The target is the DnrO protein from Brucella, or possibly one domain of it. The binding site is mostly helical, with acidic residues surrounding a patch of hydrophobic side chains and a histidine.

Target sequence: MSKALFGAFLTLSLSLGASASSFAESAHEHGSSAALQELMLNNGQKWETDDALREGMAAIREALEKNLPLVHHGDMTPAAFAALATGIEQNVDIIIANCKLPEAADEQLHLILTHLLEGGREMEEEGKQTDGVVSAVKALNSYGEYFEHQGWRPLPL

The binder is an 81-residue minibinder that meets this site with helices 1 and 4.

Starting sequence: SRILDLLERIAEQRRPRMETEGDLRTTDRLIEAIREEKGNEGESLAARLGRARAAALQALRELDPDERSYVRLIIRLIDLA

Predicted complex (target, then binder):
Amino acid sequence: MSKALFGAFLTLSLSLGASASSFAESAHEHGSSAALQELMLNNGQKWETDDALREGMAAIREALEKNLPLVHHGDMTPAAFAALATGIEQNVDIIIANCKLPEAADEQLHLILTHLLEGGREMEEEGKQTDGVVSAVKALNSYGEYFEHQGWRPLPL
Amino acid sequence: SRILDLLERIAEQRRPRMETEGDLRTTDRLIEAIREEKGNEGESLAARLGRARAAALQALRELDPDERSYVRLIIRLIDLA
């Protein structure tokens, strides 16, 4: 009697827990990772890049790489998060202003830029700042997977 | 307001690249619509973004196919806000 009721109750609890976890993770991932899930290769090959794109993305990568140790140790200040977010936005603005890719490549790049800017916005929101850095790193690592950038190395999560 | 500032910058940065008078006029109307929503500070951000999104959808229908990517970026950013 108690084992059967306990088993049924545990099954419902696991279902509710899985649903809650899936819903919360799904909402967060869909907000951030939905754009990255739309990424496609150019008929199995990486998209071509230009100098402006490569320079802007390298600058963003460098800024994230410099700050990752502090993020991992929990030593980032709100001012440091804001400065990182500002640097990302400034480099995205430079990319948008100067990058000249064919329309199809530009559409794919915009998925990366959208995720970067969302990450930057999260870096300035209390309670979301570390998630914002993770989002930006995921966008950069996706950039390296889908765009031809010689010498690119992914950042650790 | 910060999101609306970003949307305006995206359109303004693309504006000098418009090759036809029609695409230039369409982009100018979108910029003006975004600026109007920046001024509507008494209204909810959701309502202001909803109207900016509507203006972006109209621009998407009007622009030449090879000039539409910046508008799709604007729409994506609104939908994430």

None of these binders has been made or tested, so every structure and binding effect here is a prediction. Each candidate adds one mutation to the working design, meaning the best binder so far, and is compared with it.

## Candidate 1: Q13A

Q13, in binder helix 1, only grazes the target's D93, I96 and A97. When you put Q13A into the binder, predicted affinity rises sharply. The pose shifts, A13 settles against target D93 and I96, and the binder's I10 and R14 also reach I96. The small methyl group probably lets the helix sit closer than glutamine allows. Q13A goes into the working design.

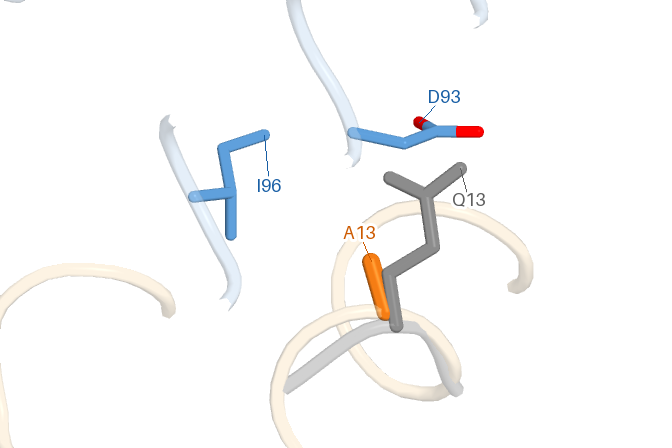
Q13A beside target D93 and I96, with the old binder laid onto the new pose; close-ups show the old side chain in gray, the new one in orange and target residues in blue. Only one of the repeated predictions is pictured each time, with dashes for its possible hydrogen bonds; a bond that most other predictions lack is treated as absent in the text.

## Candidate 2: M18A

M18 lies in a binder loop and has no steady contact with the target. Once M18A is made, the predicted interaction is badly undermined. Alanine has no steady contact either, though the binder's R9, R14 and R17 rearrange theirs. The contacts don't explain so large a loss; methionine may support the binder's own fold. M18 stays.

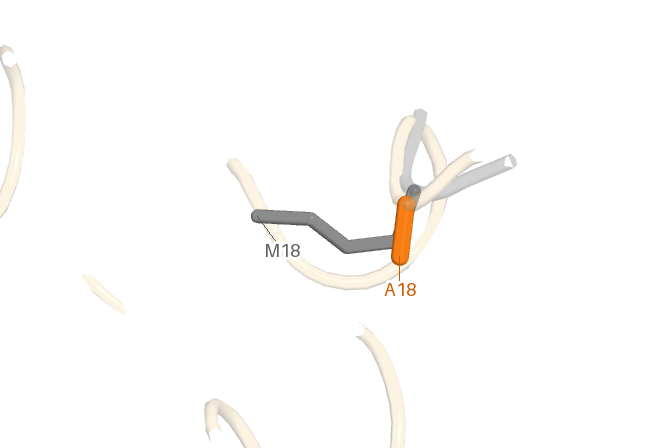
M18A, with the old binder laid onto the new pose and no target residue close enough to draw.

## Candidate 3: L73H

L73, in binder helix 4, rests against the target's I96 and H110. The model says L73H greatly weakens the interface. It cannot place this binder reliably, so there are no new contacts to interpret. A polar imidazole is plausibly costly to bury in this largely hydrophobic spot, and the mutation is dropped.

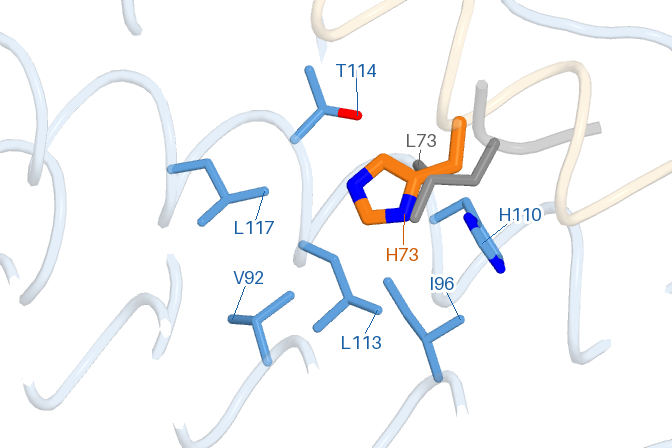
L73H with target V92, I96, H110, L113, T114 and L117.

## Candidate 4: R9M

R9, in binder helix 1, forms salt bridges with target E89 and D93. R9M makes predicted binding weaker. Methionine still lies against both acids but cannot pair with their charges, which suggests that the positive charge matters here beyond simply filling space. R9 is retained.

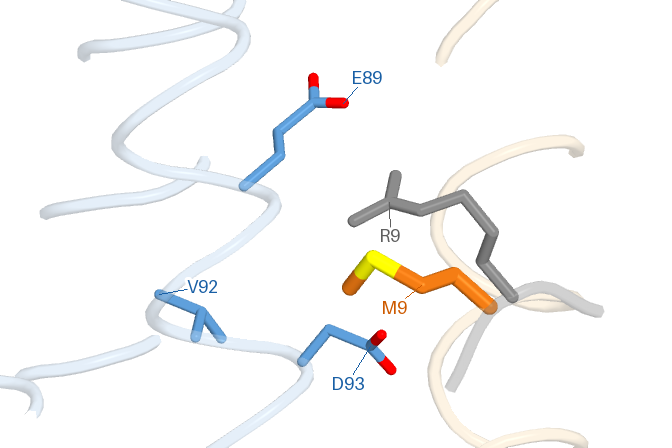
R9M with target E89, V92 and D93.

## Candidate 5: L80V

L80, near the end of binder helix 4, leans on target T114. Against the target, the L80V form is predicted to perform better than the working design. Valine only brushes T114, and the salt bridge from binder D66 to target K100 disappears, so the contacts don't account for the gain. A shorter side chain may simply fit this edge more easily. L80V joins Q13A in the working design.

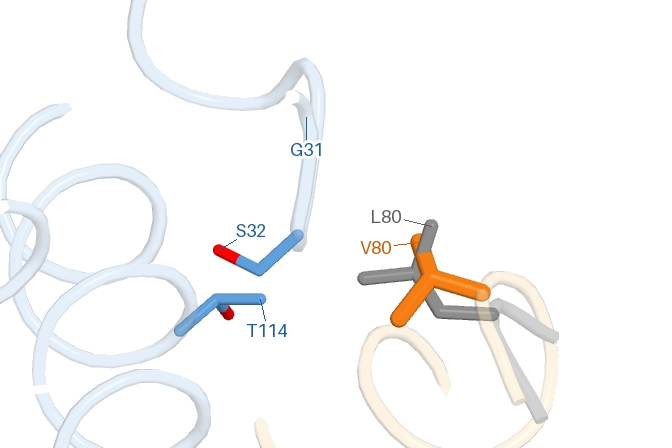
L80V with target G31, S32 and T114.

## Candidate 6: L77S

L77, a turn earlier in binder helix 4, also sits against target T114. When you put L77S into the binder, predicted affinity falls steeply. The pose shifts, and serine makes only glancing contact with target L117 and R121. It is probably too small and polar to replace leucine's packing, and it is also less favorable in a helix. L77 stays.

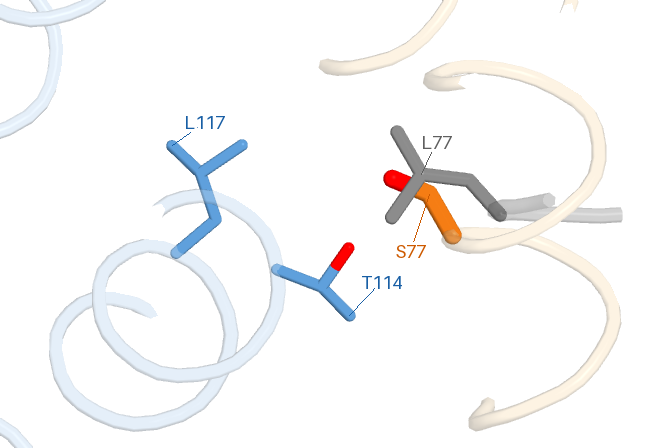
L77S with target T114 and L117.

## Candidate 7: L6V

L6, in binder helix 1, touches target L117. Once L6V is made, the modelled interaction is about as strong as in the working design. Valine scarcely reaches L117, while binder R2 gains salt bridges to target E89 and E124. Either the leucine contact contributes little or those bridges offset its loss. With no clear gain, L6V is not carried forward.

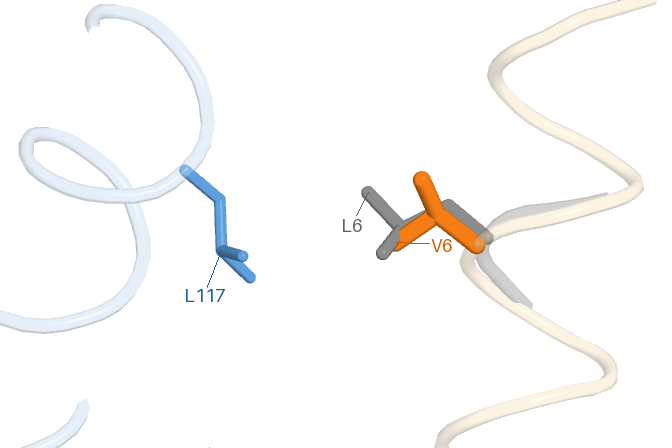
L6V with target L117.

## Candidate 8: I3Y

I3, near the start of binder helix 1, makes faint contact with target R121. The model says I3Y weakens the interface severely. Tyrosine does lie against R121 and hydrogen bond to target E118, but farther along the helix the binder's R14 and R17 lose contacts with target A97. Accommodating the ring may disturb the rest of the helix, so a new hydrogen bond needn't mean a better design. I3 is kept.

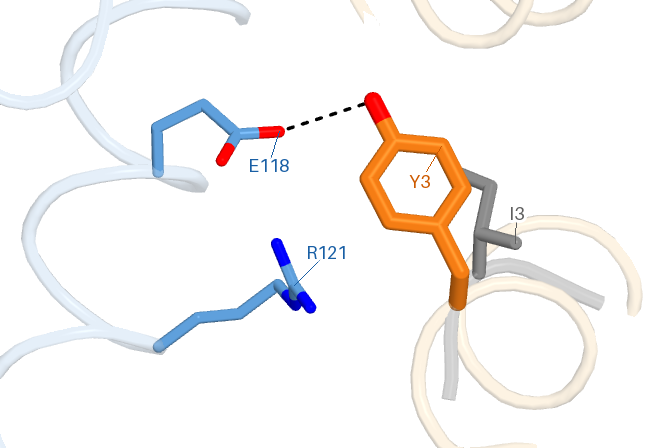
I3Y with target E118 and R121.

## Candidate 9: A13K

The working design's A13 nestles against target D93 and I96. A13K makes predicted binding much weaker. Lysine touches D93 without forming a salt bridge and loses I96, while binder R14 and R17 lose hydrogen bonds to target A97 and N98, respectively. Taken with the glutamine result, this suggests there is little room for a long side chain, even one whose charge complements the target. A13 stays.

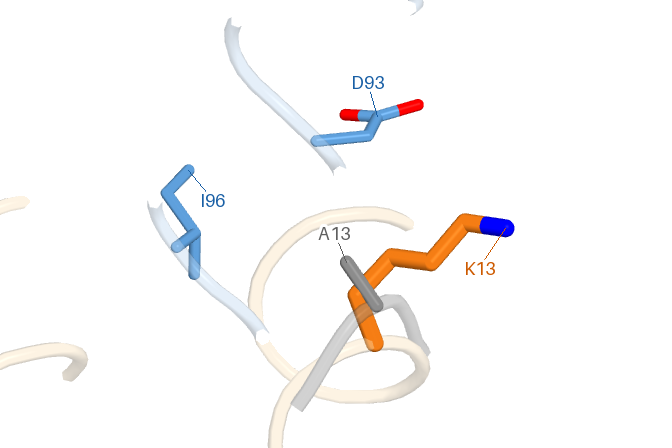
A13K with target D93 and I96.

## Candidate 10: R76Y

R76, in binder helix 4, forms salt bridges with target E38 and E107 and lies along H110 and L111. Against the target, the R76Y form is predicted to do worse than the working design. Tyrosine rests on target L111 and T114, with no hydrogen bond to replace the bridges. A rigid ring seems less able than a flexible side chain to find polar partners here. R76Y is set aside.

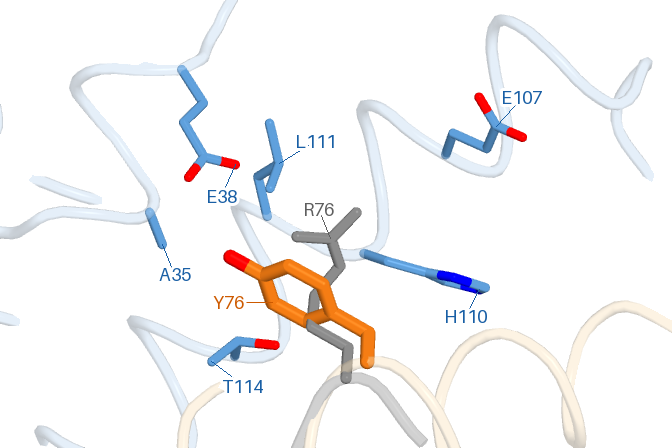
R76Y with target A35, E38, E107, H110, L111 and T114.

## Candidate 11: R72H

R72, in binder helix 4, pairs with the charges of target D106 and E107 and touches E103. When you put R72H into the binder, computed affinity drops a long way. Histidine just skims E107, the pose shifts, and the binder's L6 and A13 lose contacts. Being shorter and mostly neutral, histidine probably cannot anchor the helix to this acidic cluster. R72 remains.

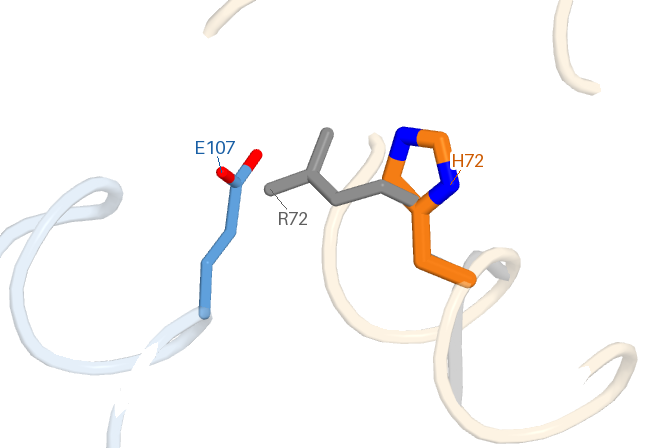
R72H with target E107, the old binder laid onto the new pose.

## Candidate 12: R76E

This mutation reverses the charge of binder R76, the partner of target E38 and E107. Once R76E is made, the predicted interaction is heavily undermined. Glutamate keeps contact with target H110 but loses the salt bridges and the contact with L111. Repulsion from the neighboring target acids is the likely reason, and the working design is unchanged.

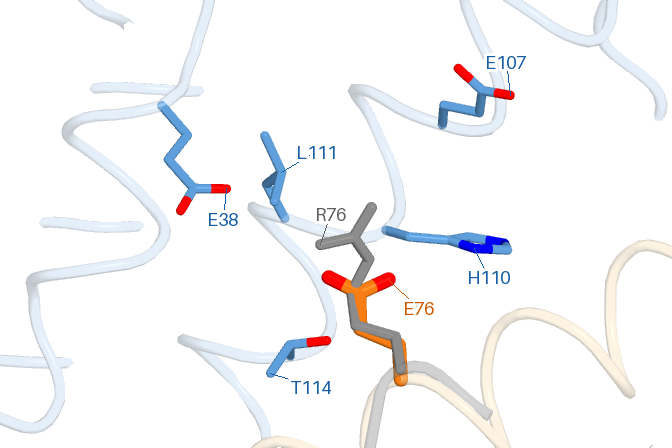
R76E with target E38, E107, H110, L111 and T114.

## Candidate 13: L73Q

Here glutamine replaces binder L73, which contacts target I96 and H110. The model says L73Q leaves the interface far weaker. In a shifted pose, glutamine touches H110 and hydrogen bonds to it, but no longer contacts I96. The polar bond apparently cannot repay the lost hydrophobic packing, so L73Q is dropped.

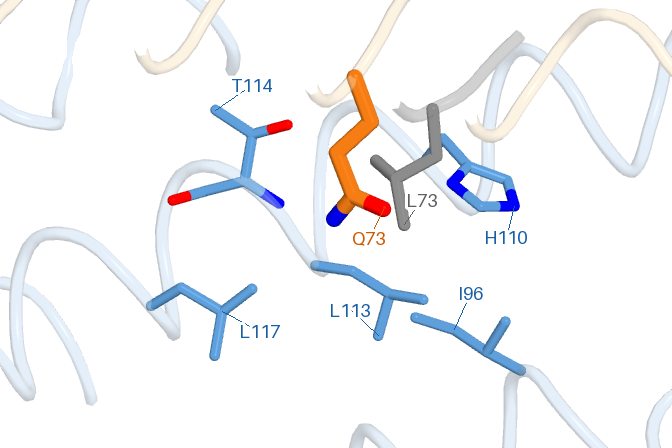
L73Q with target I96, H110, L113, T114 and L117.

## Candidate 14: L73I

Isoleucine has the same size and much the same hydrophobicity as binder L73, the residue facing target I96 and H110. L73I makes predicted binding much weaker. No reliable pose emerges, so contacts can't tell us why. One possibility is that branching next to the backbone puts bulk where it doesn't fit, which would mean shape matters as well as hydrophobicity. L73I is not kept.

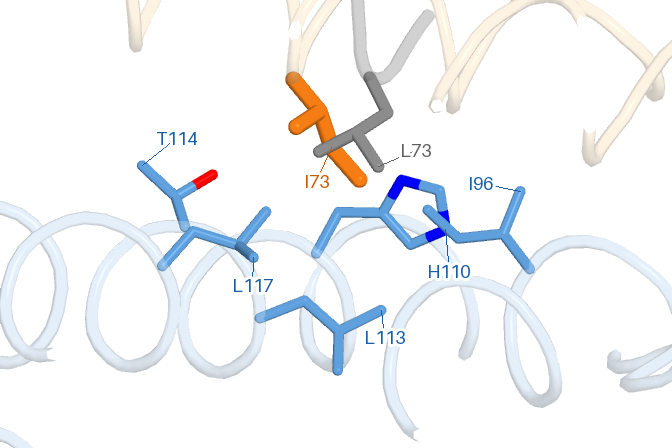
L73I with target I96, H110, L113, T114 and L117.

## Candidate 15: R76Q

A neutral amide now takes the place of binder R76, which bridges target E38 and E107. Against the target, the R76Q form is predicted to be on a par with the working design. Glutamine lies against target H110 and hydrogen bonds to its backbone and to T114, while binder L73 gains contact with target L113. These contacts plausibly compensate for the salt bridges, so a positive charge looks optional here. The working design keeps R76.

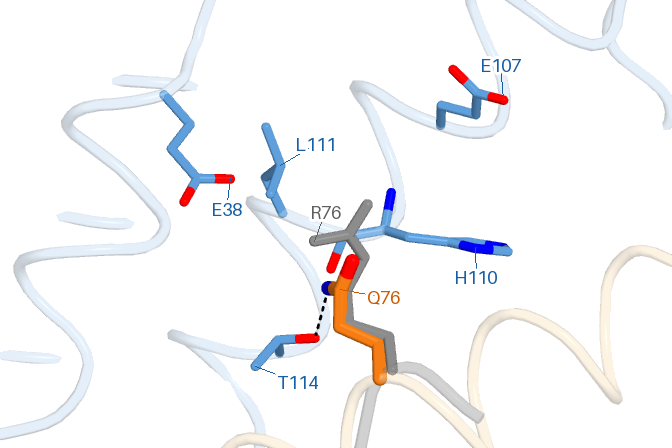
R76Q with target E38, E107, H110, L111 and T114.

## Candidate 16: L73F

This mutation gives an aromatic ring to binder position 73, where leucine meets target I96 and H110. When you put L73F into the binder, predicted affinity rises. Phenylalanine keeps both contacts and adds target L113. The pose shifts, trading some helix 1 contacts for salt bridges from binder R2 to target E89 and E124, and from binder R14 to target D106. The larger nonpolar ring probably fills the patch more completely. L73F enters the working design.

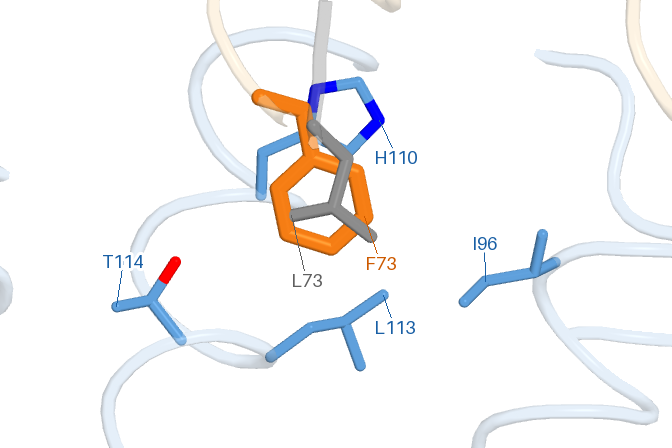
L73F with target I96, H110, L113 and T114.

## Candidate 17: D66Q

D66, in the binder loop before helix 4, only brushes target E103. Once D66Q is made, the predicted interaction is essentially preserved. Glutamine's contact with E103 is just as slight, so the position is probably too peripheral for the lost negative charge to matter. D66 stays.

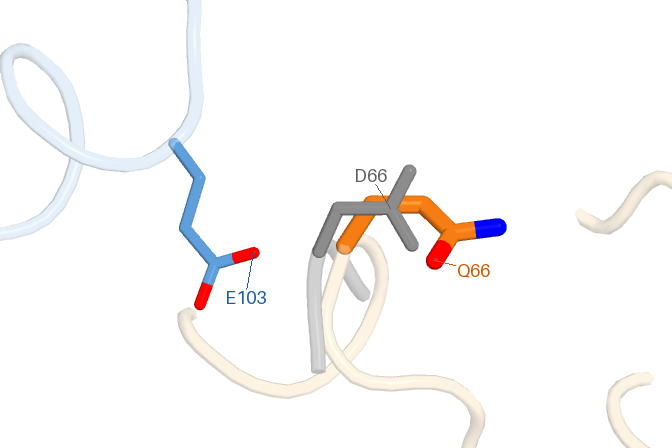
D66Q with target E103.

## Candidate 18: E67K

E67, next along the same binder loop, also grazes target E103. The model says E67K leaves the interface about as strong as before. Lysine hardly reaches E103 and forms no salt bridge, likely because it is mostly exposed to solvent. E67K is not carried forward.

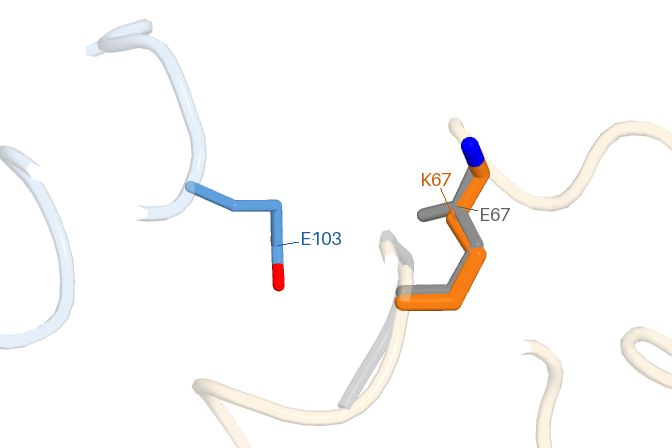
E67K with target E103.

## The final design and what the target wants

The best design overall is Q13A/L73F/L80V. It is predicted to bind far better than the starting binder, and its interface is modelled with confidence.

Final sequence: SRILDLLERIAEARRPRMETEGDLRTTDRLIEAIREEKGNEGESLAARLGRARAAALQALRELDPDERSYVRFIIRLIDVA

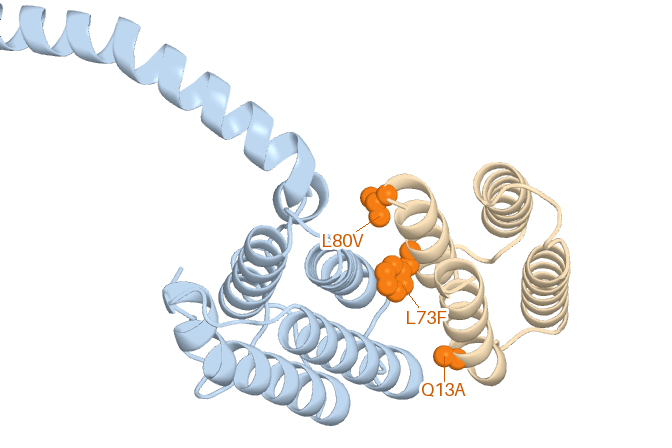
The whole final complex, with the target in pale blue, the binder in pale orange and the side chains of Q13A/L73F/L80V as orange spheres.

The predictions favor a closely fitted nonpolar center. Binder position 73 does best with phenylalanine against target I96, H110 and L113. Leucine comes next, while histidine, glutamine and isoleucine fare much worse. Binder position 13 prefers a small alanine against target I96 to either glutamine or lysine. Over target T114, the binder does better with leucine than serine at 77, and with valine than leucine at 80.

Around that center, the predictions favor arginines that reach the target's acids, notably binder R9 at target D93 and binder R72 at target E107. The binder's R2 and R14 also form salt bridges, and its S69 hydrogen bonds to target E103 and D106, although no candidate tests those positions. Binder position 76 suits a flexible hydrogen bond donor, either arginine or glutamine.

The other changes the predictions disfavor in the binder are an acid or tyrosine at 76, tyrosine at 3, and trimming M18 to alanine, even though it has no steady target contact. Binder positions 6, 66 and 67 each tolerate the one substitution tried, so they look like the safer places to vary.